The target is a TrkA C-terminal domain-containing protein from Alkalibacterium.

Target sequence: MLQKKIHQIPKVFEGEVIEFEVSVEPDSDLDGMMARYLRLPYGSKLVKVRRHNNEFIPHQDTVFWSGDELFFTADSGFVSEVKKQLDKLN

Starting minibinder sequence: PPFLLPGGQFVELDDPDDIAEFQRIEADFEAAVAGLPPNSPRFQALFDEYLDRVDALLDRADRRRQ

The predicted pose of the binder on its target:
């Protein structure tokens, strides 16, 4: 029985990580944005989306909608900048 | 097979040439930033270049599916 290999992007930096969430506001730039176009600074990730009480890992083609809760992680040194950039989109 | 993108989203790459290209892009980035502080301007510039290469690969993969 062959076990499937999970393809993962190698870690290039590992530091203290801060978790936070952002709710997609109606008519924001995030509302209707495809996940692949959300460019995050190094040290940050979108780790899951919660929609209608279901959680999933976004695909590159996932389109965000108002009311989605986006869960991010960011290295502690970049959290303020990441939140600032997200506030501009939301 | 699914690959995890640096922003946390995933993509399905099935064409062997696309898979090889993605792995090359990752390896090139890891080699280029070896020993650099992540907060340095050079590291950030290399990361932006890496993201540009990934975007271009994903665009090519999308055209293949159409």
């Amino acid at each position: 029985m062959l076990q499937k290999k999970i393809h993962q992007i190698p870690k290039v930096f590992e530091g203290e990580v801060i978790e936070f969430e952002v709710s997609v506001e109606p008519d924001s730039d995030l509302d209707g944005m495809m996940a692949r176009y959300l460019r995050l600074p190094y040290g940050s990730k979108l780790v899951k989306v919660r929609r209608h009480n279901n959680e999933f890992i976004p695909h590159q083609d996932t389109v965000f909608w108002s009311g989605d809760e986006l869960f991010f992680t960011a290295d502690s040194g970049f959290v303020s900048e990441v939140k600032k950039q997200l506030d501009k989109l939301n | 097979p699914p690959f995890l993108l640096p922003g946390g989203q995933f993509v399905e790459l099935d064409d062997p040439d696309d898979i090889a290209e993605f792995q090359r892009i990752e390896a090139d980035f890891e080699a280029a930033v070896a020993g650099l502080p992540p907060n340095s301007p050079r590291f950030q510039a290399l990361f932006d270049e890496y993201l540009d290469r990934v975007d271009a690969l994903l665009d090519r993969a999308d055209r293949r599916r159409q």

All structures and effects on binding are computed estimates, untested by experiment.

In the first trial, G7F, F47L and R65Y together are predicted to weaken binding. Originally, binder G7 shares a backbone hydrogen bond with target L46, F47 rests against target Y42, and R65 grazes target Q60 and D61. The variant cannot be placed reliably, so contacts do not explain the loss. The starting design remains the running best.

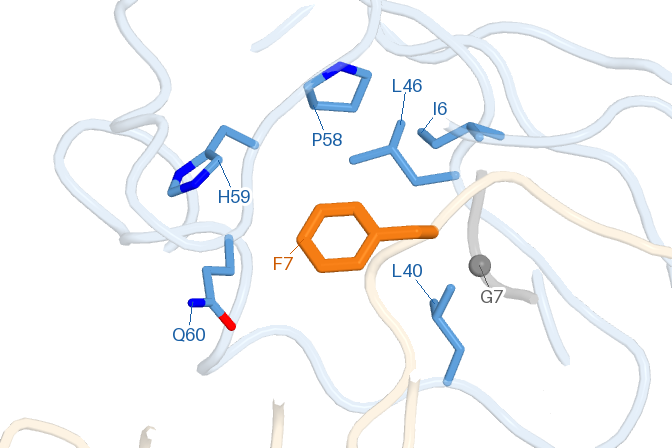
G7F is shown near target L40, L46 and P58, with the old side chain gray, the new one orange and target residues blue. Dashes in these pictures mark polar contacts in a single prediction; the description keeps to bonds found in a majority of the models.

Scoring F29L with F47A suggests poorer binding. The replacements remove rings that lie against target V12 and Y42, respectively, and no dependable pose emerges. Both trials so far lose the ring at binder position 47, which may matter, although neither isolates it.

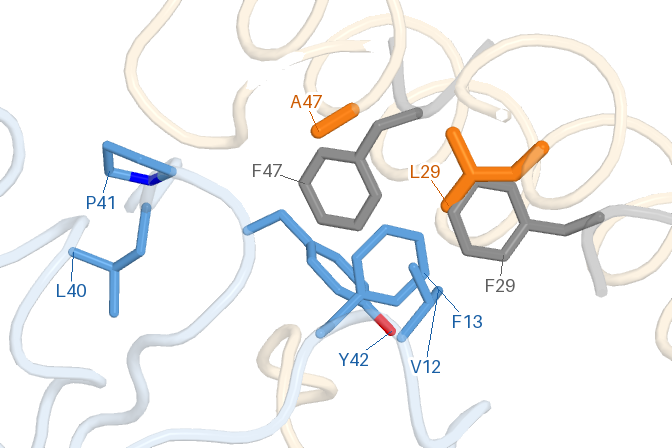
F47A and F29L are shown with target V12, F13 and Y42.

Our model estimates that F43M leaves binding about the same. Methionine, in the binder's second helix, meets target Y42 as phenylalanine does, so a flexible nonpolar side chain seems an adequate substitute. F43 is retained.

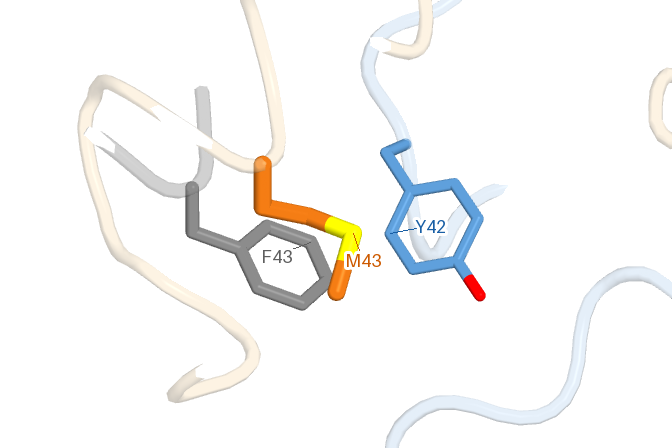
F43M is shown beside target Y42.

The F47Y and D48Y variant is predicted to be a stronger binder than the running best. In the second helix, Y47 keeps the contact with target Y42 and adds P41, while Y48 settles against target L40 where aspartate only brushed R39. The tyrosines plausibly cover this target loop more fully, and both are carried forward.

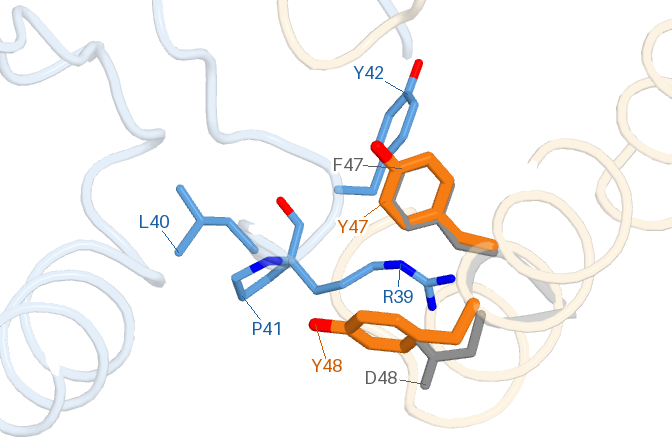
F47Y and D48Y are overlaid beside target R39, L40, P41 and Y42.

The modeled complex suggests that Q9I tightens binding relative to the running best. On the binder's second strand, glutamine hydrogen-bonds to the backbone of target A35 and touches A35, P58 and Q60. Isoleucine gives up that bond and lies against target A35, R36 and P58. Nonpolar packing appears to be worth more here, and Q9I is kept.

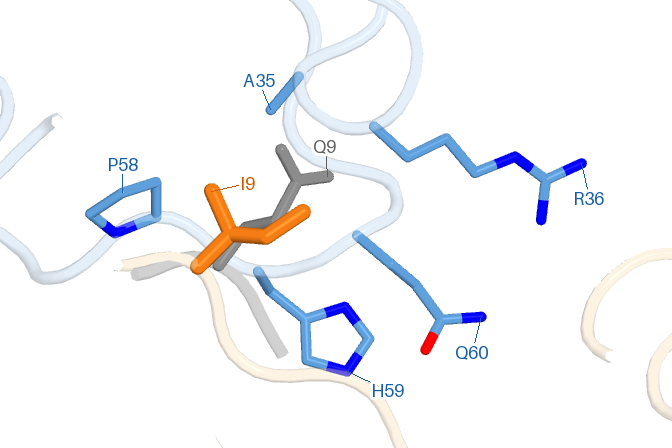
Q9I is shown with target A35, R36, P58 and Q60.

Combining P6D, N39T and Y48D is predicted to weaken binding greatly. Binder position 6 largely loses target Y42, and position 48 loses its packing and hydrogen bond with target L40, while T39 still meets target F78. The binder also shifts. Aspartates probably substitute poorly for the two packed rings, and the set is dropped.

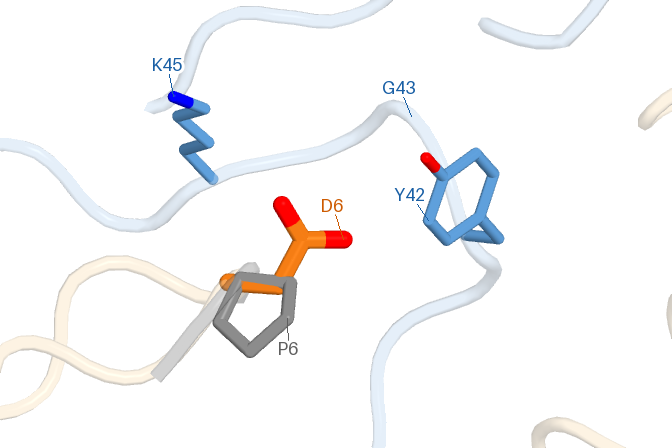
P6D is overlaid near target Y42, G43 and K45.

Scoring F29L with L51F suggests much poorer binding. In the binder's first helix, L29 no longer reaches target I9, whereas F51 touches target R39 as leucine does. Binder L58 also loses target Q60. Either the smaller residue at 29 or the bulkier one at 51 could disturb the fit, and neither is kept.

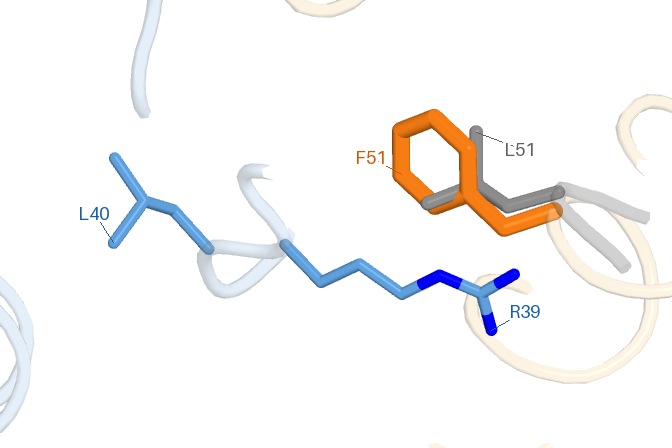
L51F is shown with target R39 and L40.

Our model estimates that D59E makes little difference to binding. The second-helix aspartate forms a salt bridge with target R36, which glutamate scarcely reaches. That bridge seems dispensable here, perhaps because binder D55 and D62 also pair with the arginine. The running best keeps D59.

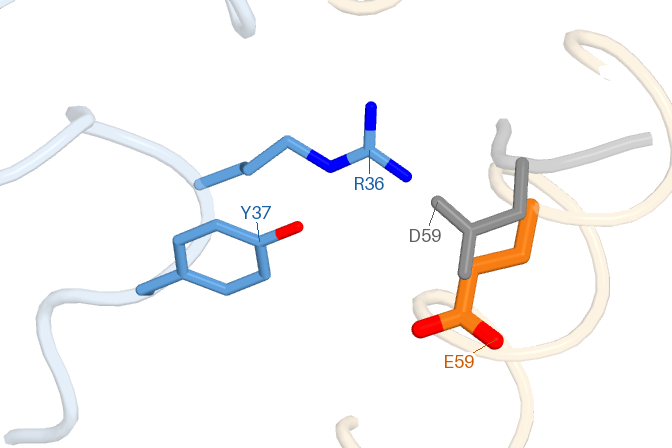
D59E is shown with target R36 and Y37.

The F10L, P38D and L58F variant is expected to bind far more weakly than the running best. Binder L10 preserves the backbone bonds to target P58 and Q60 and adds contact with H59, but F58 loses target Q60. In the binder's loop, D38 gives up target V12 and F13 and sits near target D75. Lost nonpolar contact and charge repulsion are plausible causes, and the set is discarded.

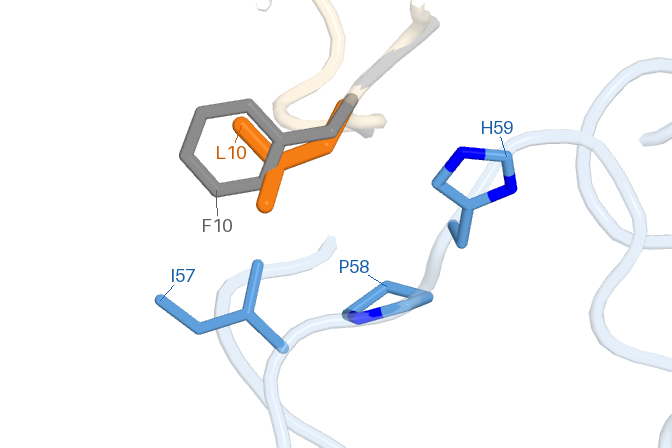
F10L is shown with target I57, P58 and H59.

The modeled complex suggests that G7Y greatly loosens binding. The loop's backbone bond to target L46 survives, but binder Y47 loses target P41, and Y48 loses its hydrogen bond to target L40. A large ring may crowd this site or strain a turn suited to glycine, consistent with the earlier trial containing G7F. Glycine stays.

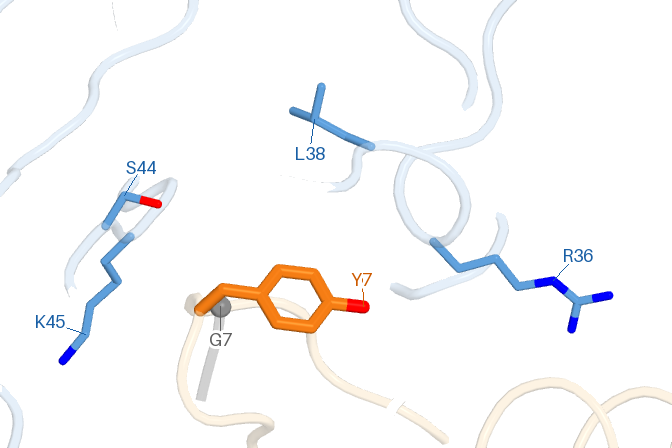
G7Y is shown with target R36, L38, S44 and K45.

F10L with V11I is predicted to strengthen binding. On the second strand, L10 retains target I57 and the backbone pairing while adding H59, and I11 meets target Q60 as valine does. These aliphatic side chains may fit the target's 57–60 loop better, though their contributions are not separated. Both are kept, and the earlier loss involving F10L now points toward P38D or L58F.

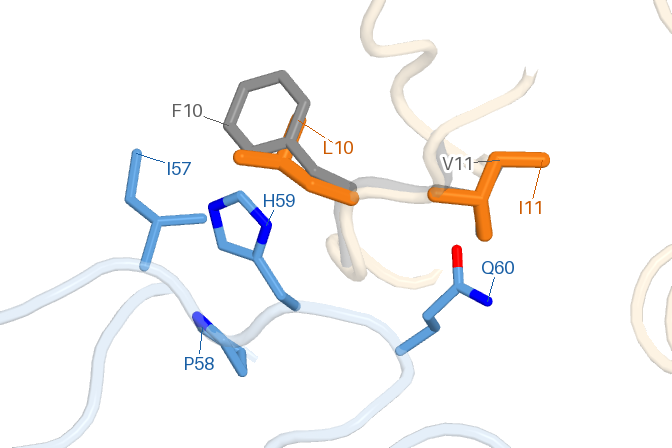
F10L and V11I are shown with target I57, P58, H59 and Q60.

Scoring P6D, F43Y and L58I together suggests much poorer binding. Binder Y43 gains a hydrogen bond to target Y42, but D6 loses proline's contact with that ring, and I58 holds target R36 without Q60. Positions 6 and 58 each figure in an earlier large loss, so either could be responsible. None of the replacements is adopted.

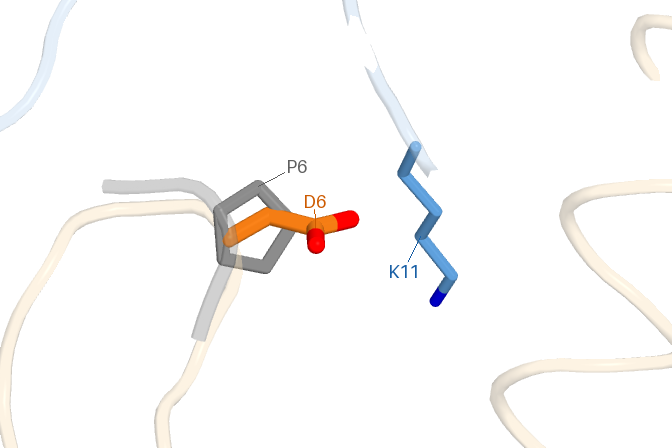
P6D is overlaid near target K11.

Our model estimates that Q44V with D59E diminishes binding. Binder Q44, in the second helix, lies against target P41 and Y42 and hydrogen-bonds to the Y42 backbone, whereas valine makes no lasting contact. E59 again loses the bridge to target R36. Because D59E alone is about neutral on an earlier design, the short, nonpolar valine is the likelier cause. The pair is dropped.

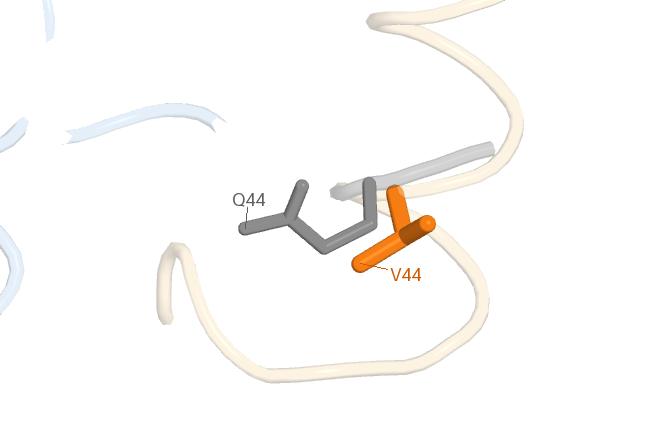
Q44V is overlaid with no target residue close enough to draw.

The E12D and D55N variant is predicted to bind about as well as the running best. Binder position 12 bonds to target Q60 through its backbone with either side chain. N55 gives up salt bridges to target R36 and R39 but rests against R36 and Y37 and bonds to the R36 backbone, which may compensate. Neither replacement is taken up from this trial.

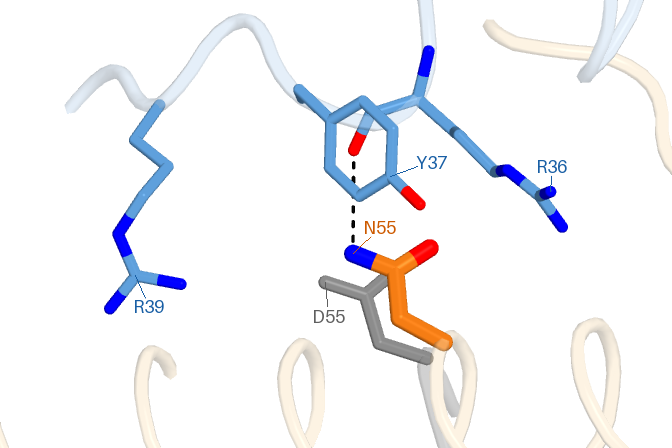
D55N is shown with target R36, Y37 and R39.

The modeled complex suggests that Q23H, D55N and D59E together tighten binding. Binder N55 again bonds to the backbone of target R36, while E59 now keeps the R36 salt bridge and adds a hydrogen bond to target Y37. Position 23, in the first helix, has no stable target contact before or after. Removing the charge at 55 may help the nearby glutamate engage, though an indirect effect of H23 is possible. All three are carried forward.

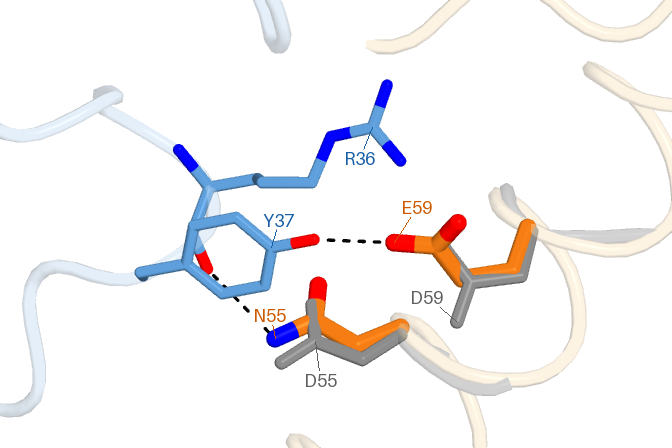
D55N and D59E are overlaid beside target R36 and Y37.

F3S, L10H and D62E together are expected to weaken binding sharply. Serine on the binder's first strand loses phenylalanine's contact with target H7. H10 keeps leucine's contacts, and E62, like aspartate, pairs with target R36 near the like-charged D61. The lost ring or a more polar residue against target I57 may explain the drop, and the set is rejected.

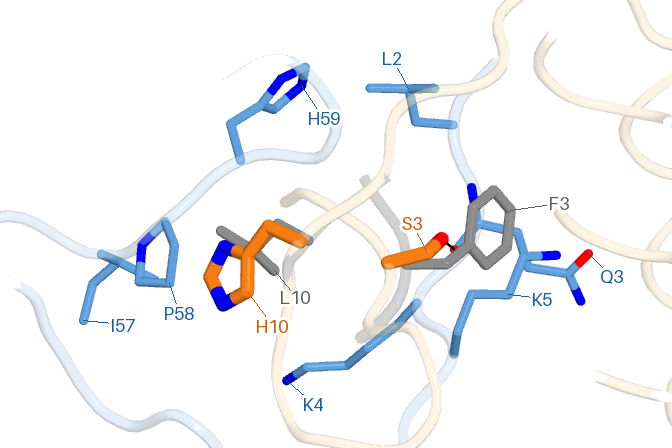
L10H and F3S are shown with target L2, Q3, I57 and H59.

Scoring E26Q, E30R and P38A together suggests much poorer binding. In the running best, E26 hydrogen-bonds to target H7, E30 lies against target I9 and P10, and P38 covers target V12 and F13. The variant has no trustworthy pose, so the cause is unresolved and the running best stands.

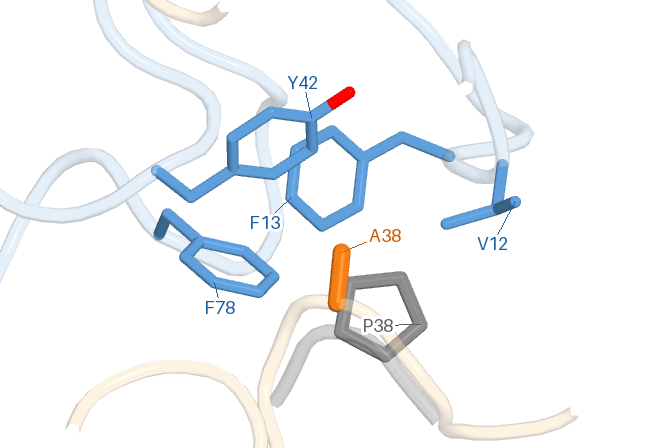
P38A is laid onto the earlier pose beside target V12, F13, Y42 and F78.

Our model estimates that I9S, E30D and Y48K greatly diminish binding. Binder S9 keeps target P58 but loses A35 and H59, D30 falls away from target I9 and P10, and K48 exchanges packing against target R39 and L40 for a backbone bond to R39. The binder shifts, plausibly because three packing sites erode at once. These replacements are discarded.

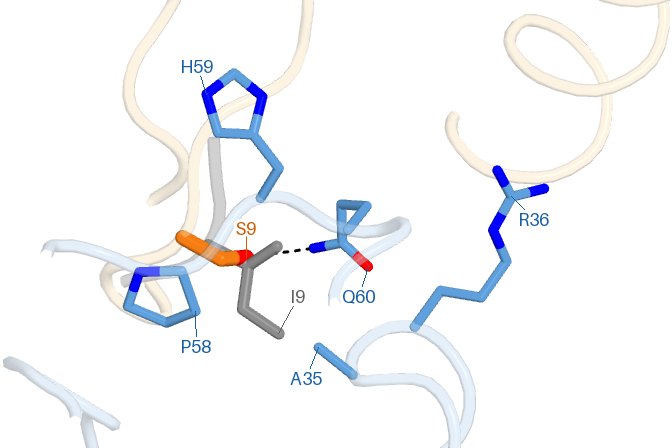
I9S is shown with target A35, P58 and H59.

The best design overall carries Q9I, F10L, V11I, Q23H, F47Y, D48Y, D55N and D59E, and is predicted to bind far better than the start, with a confidently modeled interface.

Final sequence: PPFLLPGGILIELDDPDDIAEFHRIEADFEAAVAGLPPNSPRFQALYYEYLDRVNALLERADRRRQ

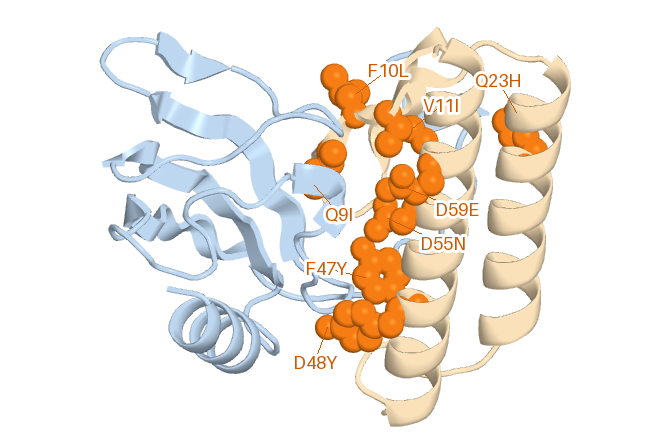
The final complex shows the target in pale blue and the binder in pale orange, with side chains that differ from the start as orange spheres.

The predictions favor a binder strand with aliphatic residues at 9–11 that pairs its backbone with target P58 and Q60. Against target residues 39–42, they favor tyrosines at binder 47 and 48, a hydrogen-bonding glutamine at 44, and phenylalanine or methionine at 43. Around target R36, they favor binder L58 with neutral N55 and acidic E59 in combination. Binder G7 is best kept small, and F3, P6, F29 and P38 appear worth preserving for nonpolar contact. The changes to avoid are a ring at binder 7, charges at 6, 38 or 48, and smaller side chains at packing sites such as 3, 9, 29 and 47, although most of this evidence comes from combined replacements.